Engineer: The target is a type II toxin-antitoxin system HicA family toxin from Alphaproteobacteria.

Target sequence: MTRERSDIDRALTRKGFVKDETHHHQYIYHNLAGQRTGKRTRMSHGSSHKTIGDNLLGQMAKQLGIPKKSFLELVDCTLDQPGYEKLIS

Starting minibinder sequence: SNMTLKEKIEELKKILEKLEKGEASEKDIHRLFDIVMEALEDVIEENGKDEEVINLKFVEVPVAAAGGKKILIKFLKKAISYLERALAKQNQ

This is the structural model for those sequences.
């Protein structure tokens, strides 16, 4: 199971995750109230690998406090920001 | 990236030298994090994950804080050590 890095980047940045430029592509969740939270993950923008596999997808999901299935739904845009926030509440 | 794991390690060692001499620029620091994260992800994809690689990939390194350069040097040494061990495993 893989997902494209560009799809992950787009999905996260559309759903309250803000990239932290000082720590090279760290994604930090800001909740619906606009507050910075402790939910964060990291993804390299390496050019030779367009996709991320199961081990990294699972670790990103774990860092975001959700099951891998829910993380894939977040990437596929079948889980929106309110849905994510409900899962981590 | 077009760089092999060995080439990534060599580049990281060059940046480490600059850090130890107090000569690393902000561009060098951004480049070091890019290379480290690429290398750690490559190792996870090729060798699988372990607790050490996950801790390295997700550790917070407070570069701007007082003492941050010392913490960064310590982090980079640990990352290089891990990546060298991973490279040796791939060559077996």
């Amino acid at each position: 199971m893989t997902r494209e890095r560009s799809d992950i980047d787009r999905a996260l940045t559309r759903k309250g995750f803000v990239k932290d430029e000082t720590h090279h592509h760290q994604y930090i969740y800001h909740n619906l109230a606009g507050q910075r939270t402790g939910k964060r993950t990291r993804m390299s923008h390496g050019s030779s690998h367009k996709t991320i596999g199961d081990n990294l997808l699972g670790q990103m999901a774990k860092q975001l406090g959700i099951p891998k299935k829910s993380f894939l739904e977040l990437v596929d845009c079948t889980l929106d920001q309110p849905g994510y926030e409900k899962l981590i509440s | 990236s077009n760089m092999t794991l060995k080439e990534k390690i060599e580049e990281l060692k060059k940046i480490l030298e600059k850090l130890e001499k107090g000569e690393a620029s902000e561009k060098d620091i951004h480049r070091l994090f890019d290379i480290v994260m690429e290398a750690l992800e490559d190792v996870i994809e090729e060798n699988g994950k372990d607790e050490e690689v996950i801790n390295l990939k997700f550790v917070e390194v407070p570069v701007a804080a007082a003492g941050g350069k010392k913490i960064l040097i310590k982090f980079l040494k640990k990352a290089i050590s891990y990546l060298e061990r991973a490279l040796a495993k791939q060559n077996q």

Analyst: All structures here, and all verdicts on whether a mutation strengthens, weakens or preserves binding, are computed rather than measured.

Engineer: What do D34E and I54L do to the starting binder?

Analyst: Predicted affinity falls sharply. Originally, D34 in binder helix 2 grazes target H25, and I54 in helix 3 rests against target Q59. Both mutations are conservative, yet the mutant cannot be placed reliably, so its contacts offer no explanation.

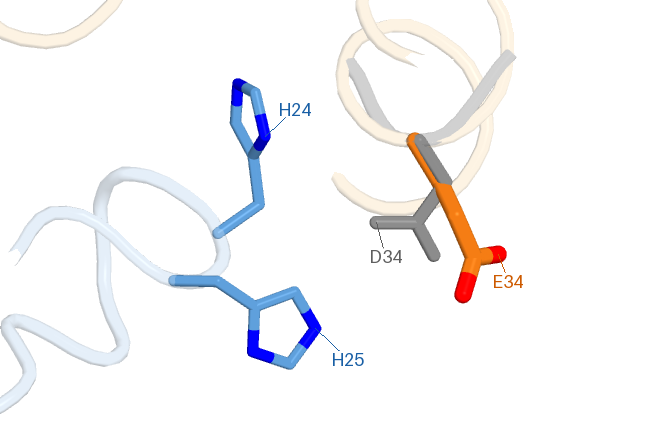
D34E overlaid on the earlier pose near target H24 and H25, with the old side chain gray, the new one orange and target residues blue. Only one of the repeated predictions is pictured each time, with dashes for its possible hydrogen bonds; the text follows the consensus of the predictions, so the two can differ.

Engineer: What about M37R with F58M?

Analyst: The calculation strongly disfavors the pair. Binder M37 lightly touches target H24 and S44, while binder F58 lies against target T41, R42 and Q63. No dependable pose emerges for the mutant. The added charge or the lost ring could be responsible.

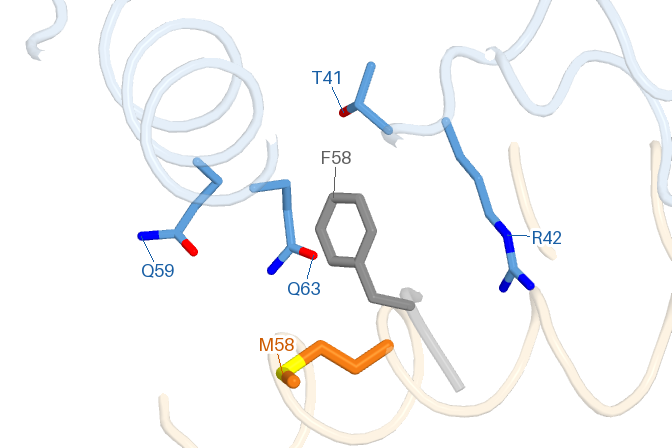
F58M overlaid on the earlier pose, with target T41, R42, Q59 and Q63.

Engineer: And F33Y alone?

Analyst: It comes out far behind in the prediction. F33, in binder helix 2, leans on target H24. Tyrosine adds only a hydroxyl, which may be hard to accommodate, but the mutant's placement is too uncertain to tell.

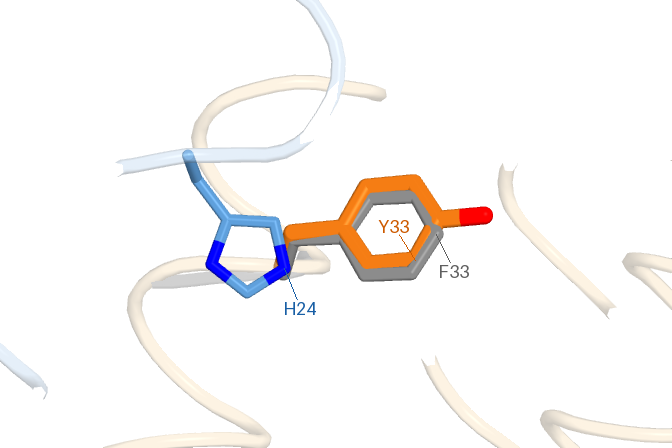
F33Y overlaid on the earlier pose beside target H24.

Engineer: How do D42E and K57Y fare?

Analyst: Predicted binding is greatly improved, making this mutant the current lead. In helix 2, binder D42 hydrogen-bonds to target H49, which E42 only brushes. In helix 3, Y57 keeps the binder's backbone hydrogen bond to target R42. It trades lysine's contacts with target L56 and the R42 backbone for packing against R42 and a hydrogen bond to the target S44 backbone.

The pose shifts too. Binder E38, E41 and I44 gain hydrogen bonds to target S48, S44 and N55, respectively, while binder V59 loses its backbone bond and E60 its salt bridge to target R42. An aromatic ring plausibly suits that arginine, but neither mutation can be credited alone.

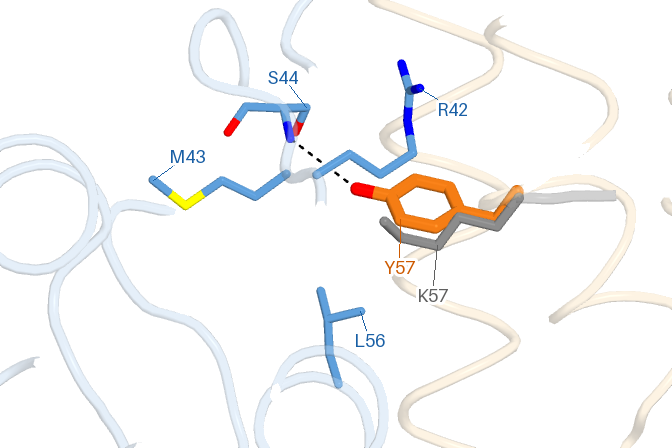
K57Y with target R42, M43, S44 and L56.

Engineer: Building on that lead, what follows from E38N and E45K?

Analyst: The predicted effect is strongly negative. In helix 2, binder E38 hydrogen-bonds to target S48, and binder E45 to the target backbone at G53, N55 and L56. The mutant has no trustworthy pose. Backbone NH groups suit a carboxylate, so lysine may be a poor substitute, though E38N could also contribute.

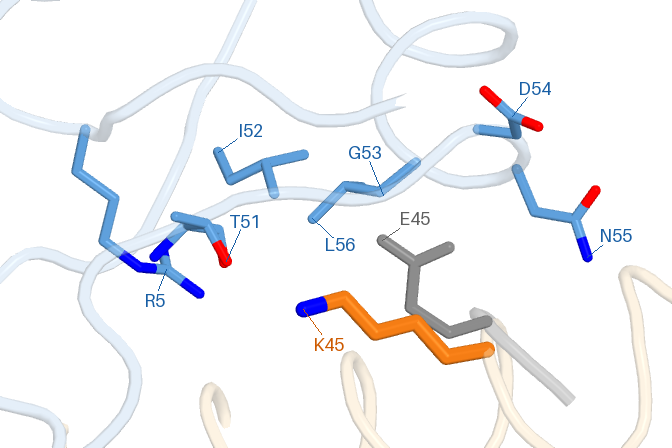
E45K overlaid on the earlier pose, near target G53, N55 and L56.

Engineer: What happens with M37Q and F58T?

Analyst: Predicted binding is reduced. In the current lead, F58 nestles among target R42, L56, Q59, M60 and Q63, whereas threonine just skims Q59 and Q63. Binder Q37 exchanges methionine's packing against target H25 and S44 for contact with H24 and hydrogen bonds to R42 and the H23 backbone. The new bonds apparently fail to repay the lost packing.

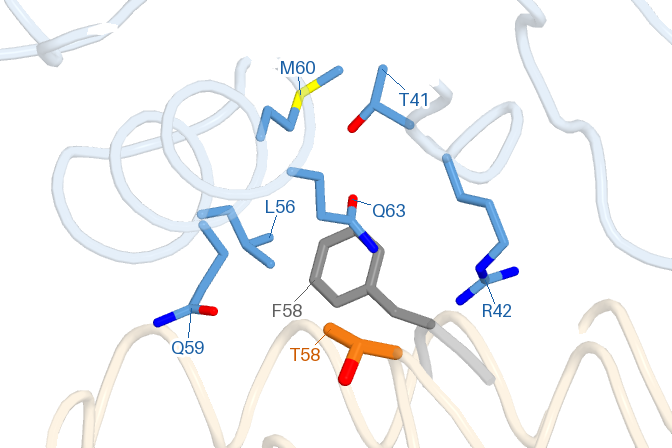
F58T with target R42, L56, Q59, M60 and Q63.

Engineer: How about A65Y?

Analyst: Predicted binding is essentially unchanged, so the lead stays. A65, in binder helix 3, touches target H23. Tyrosine keeps that contact, lies against target T22 and hydrogen-bonds to its backbone, without evident benefit.

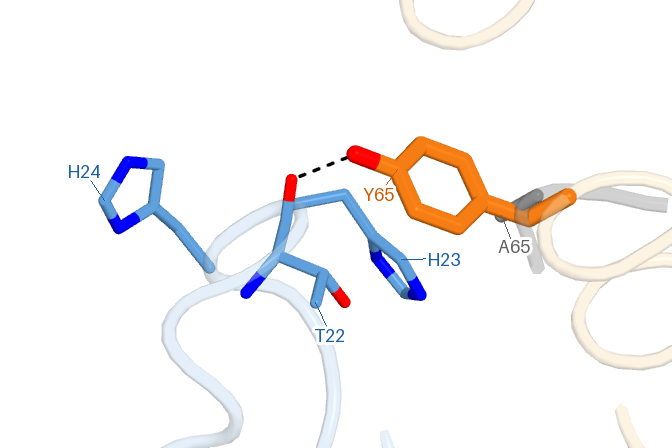
A65Y with target T22, H23 and H24.

Engineer: What does F33S do?

Analyst: It comes out about level in the prediction and is not kept. In the current lead, F33 has no persistent target contact, and serine only grazes target H24. The ring seems dispensable in this pose.

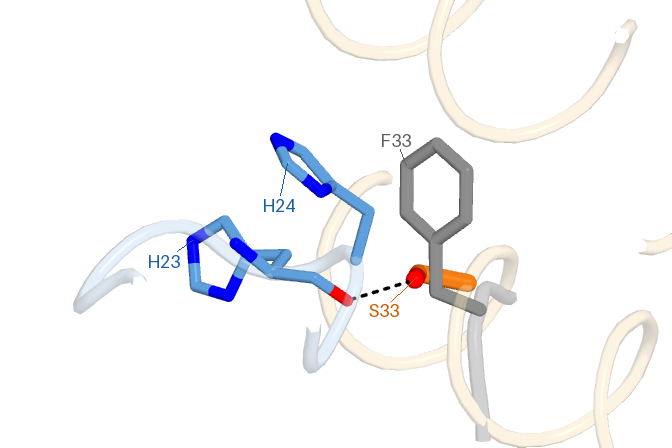
F33S with target H23 and H24.

Engineer: And E42F together with P62I?

Analyst: Predicted affinity falls steeply. Binder F42 loses glutamate's faint contact with target H49. In helix 3, binder P62 sits against target H23 and R42, while isoleucine meets target Q26 instead. Replacing proline may alter the local helix shape, but the mutations' effects cannot be separated.

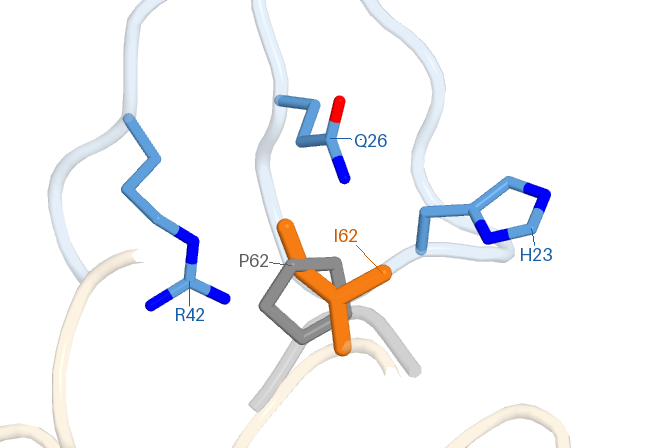
P62I with target H23, Q26 and R42.

Engineer: Where do I44E and E45S land?

Analyst: Behind the current lead in the prediction. Binder E44 retains isoleucine's packing against target N55 and L56 and adds G53. Binder S45 hydrogen-bonds to target T51, abandoning the backbone of G53, N55 and L56. The pose shifts, and binder F58 leaves target R42. Serine may be too short to replace glutamate here.

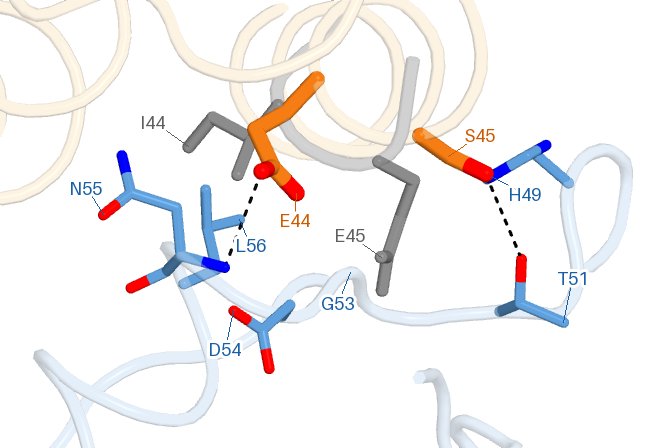
I44E and E45S, with the old binder overlaid on the new pose, near target T51, G53, N55 and L56.

Engineer: What is the result of A65N?

Analyst: The predicted effect is about neutral, and the lead holds. Asparagine swaps alanine's contact with target H23 for packing and a hydrogen bond with H24, while binder M37 loses target H25. Binder position 65 appears permissive.

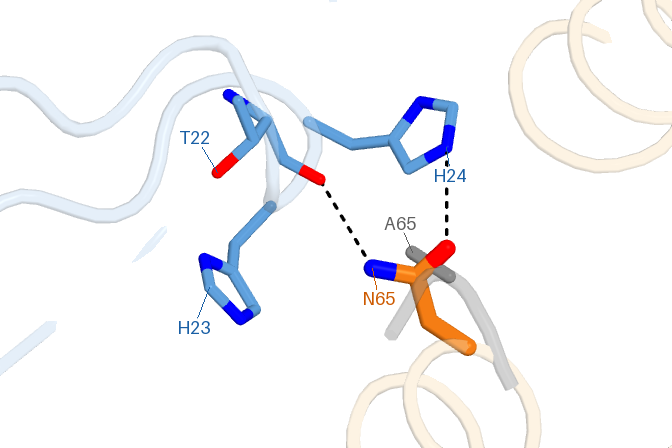
A65N with target T22, H23 and H24.

Engineer: And V61E?

Analyst: Predicted affinity hardly moves, so it is not adopted. V61, in binder helix 3, rests on target R42, whereas glutamate hydrogen-bonds to target H24. Elsewhere, binder M37 moves from target H25 and S44 to R42, and binder F58 loses target L56. Gains and losses may cancel.

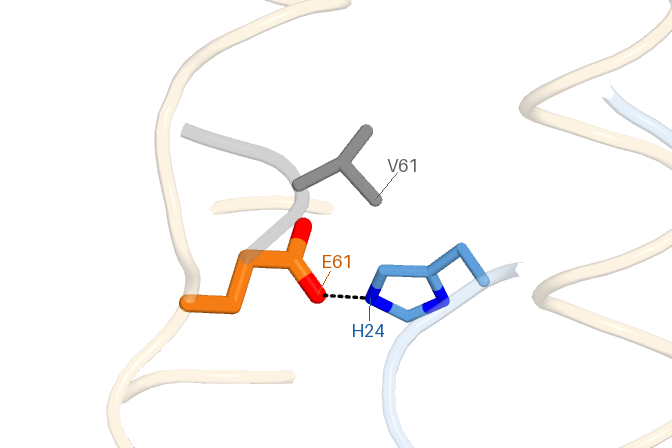
V61E beside target H24, with the old binder overlaid on the new pose.

Engineer: How does F58L compare?

Analyst: It is disfavored by the calculation. Leucine still reaches target Q59 and Q63, but not R42, L56 or M60, and binder G48 loses its backbone hydrogen bond to target Q59. This single mutation suggests that hydrophobicity is not enough, and that the site prefers the ring's broad surface.

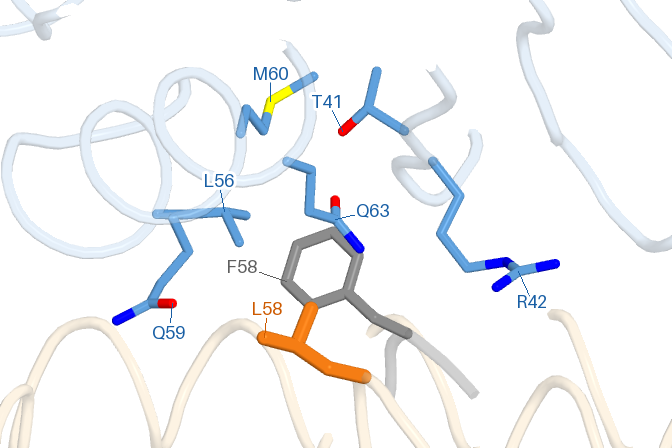
F58L with target R42, L56, Q59, M60 and Q63.

Engineer: What about I44V with P62M?

Analyst: Predicted binding is greatly reduced. Binder V44 keeps target L56 but loses the packing and backbone hydrogen bond with N55. Binder M62 contacts target Q26 and R40 in place of H23 and R42. Both mutants lacking this proline fare badly, hinting that it matters, although each carries another mutation.

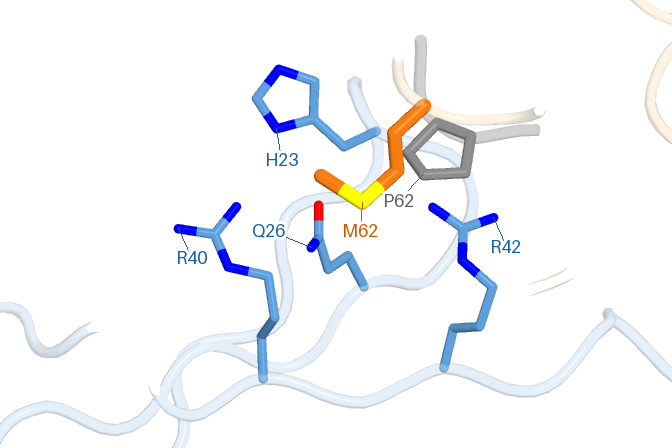
P62M with target H23, Q26, R40 and R42.

Engineer: And E38Q with E45F?

Analyst: This mutant comes out far behind in the prediction. Binder Q38 touches target G46 instead of hydrogen-bonding to S48. Binder F45 lies against target H49 and G53, but its ring cannot reproduce glutamate's bonds to the target backbone. Packing seems a poor replacement for these polar links.

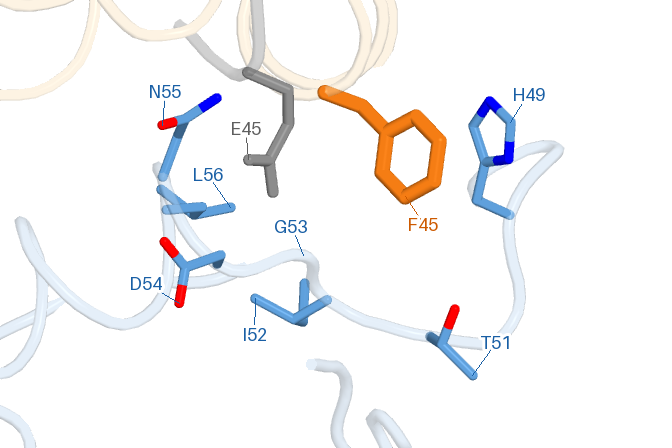
E45F with target H49, G53, N55 and L56.

Engineer: What does D34S change?

Analyst: Predicted binding stays about the same, as does the choice of lead. A glancing contact with target H25 becomes one with H24, suggesting that the binder does not need this charge.

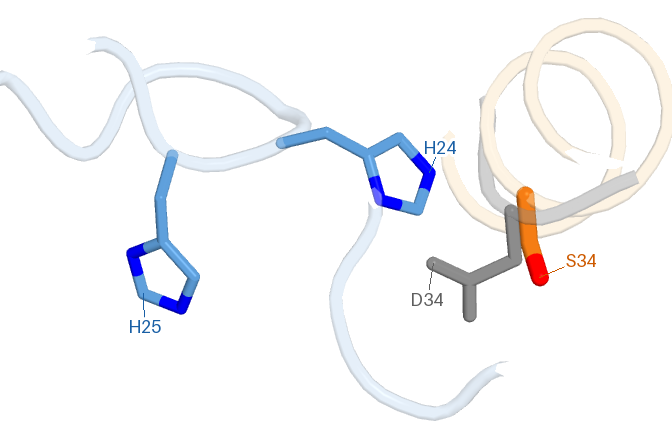
D34S with target H24 and H25.

Engineer: How does E41S fare?

Analyst: Predicted affinity falls. E41, in binder helix 2, forms a salt bridge with target R5, hydrogen-bonds to target S44 and its backbone, and lies against L56. Serine scarcely reaches S44 and L56, and binder G48 loses its bond to target Q59. Both length and charge probably matter.

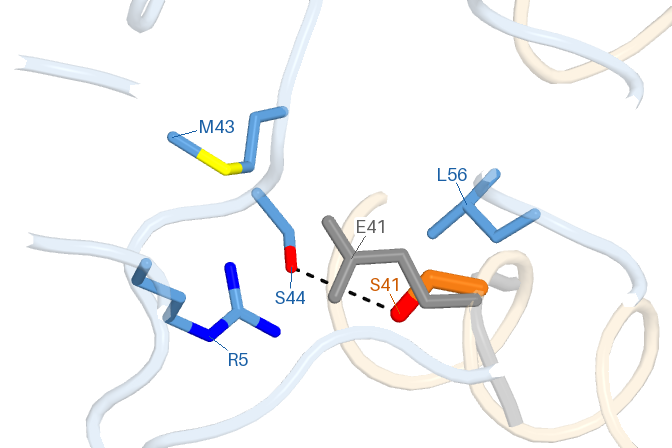
E41S with target R5, M43, S44 and L56.

Engineer: And V61T?

Analyst: It is favored by the calculation and becomes the current lead. Threonine, similar in shape to valine, keeps the contact with target R42, and binder M37 now also meets that arginine. A small polar group may suit the charged surroundings, but no new hydrogen bond appears, so the contacts explain the gain only partly.

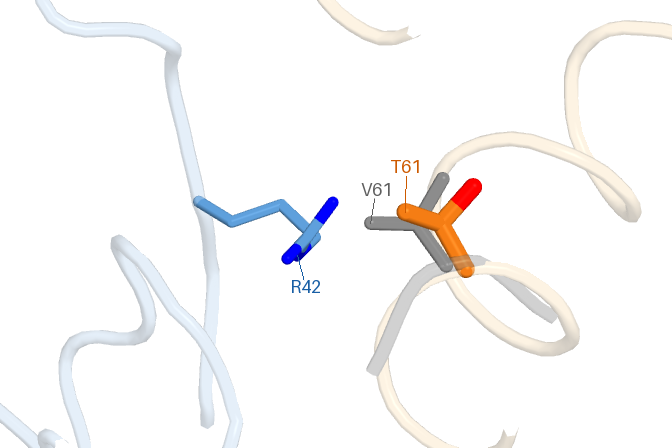
V61T with target R42.

Engineer: Which design is best overall?

Analyst: The one carrying D42E, K57Y and V61T. Its predicted binding is far better than the starting binder's, and its interface is modelled with confidence.

Final sequence: SNMTLKEKIEELKKILEKLEKGEASEKDIHRLFDIVMEALEEVIEENGKDEEVINLYFVETPVAAAGGKKILIKFLKKAISYLERALAKQNQ

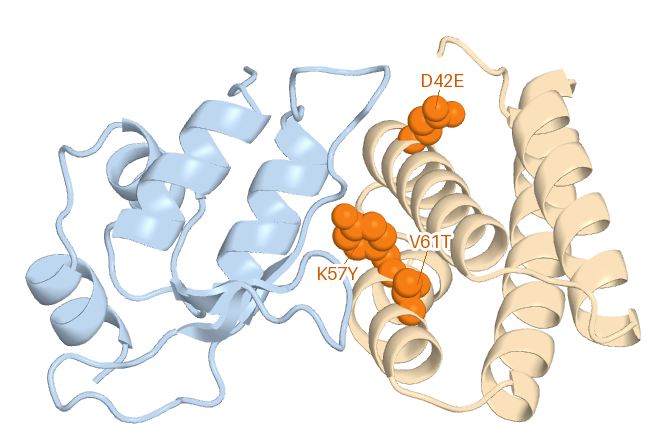
The final complex, with the target pale blue, the binder pale orange and side chains that differ from the start as orange spheres.

Engineer: What does this target want from a binder?

Analyst: On binder helix 2, the predictions favor glutamates: E41 for target R5 and S44, E45 for the target backbone at G53, N55 and L56, and E38 for target S47 and S48. Binder I44 adds packing against target N55 and L56. Of these, only E41 is supported by a single mutation.

On helix 3, they favor packing around target R42, using aromatic side chains at binder positions 57 and 58, threonine at 61 and proline at 62. The evidence for Y57, which arrives with E42, and for P62 comes from paired mutations.

Binder position 65 tolerates tyrosine or asparagine, and 33 and 34 tolerate serine, without predicted gain. The predictions argue against shrinking binder F58 or E41, against F33Y in the starting design and, less directly, against replacing E38, I44, E45 or P62. Extra hydrogen bonds near target T22 to H24 bring no clear predicted benefit.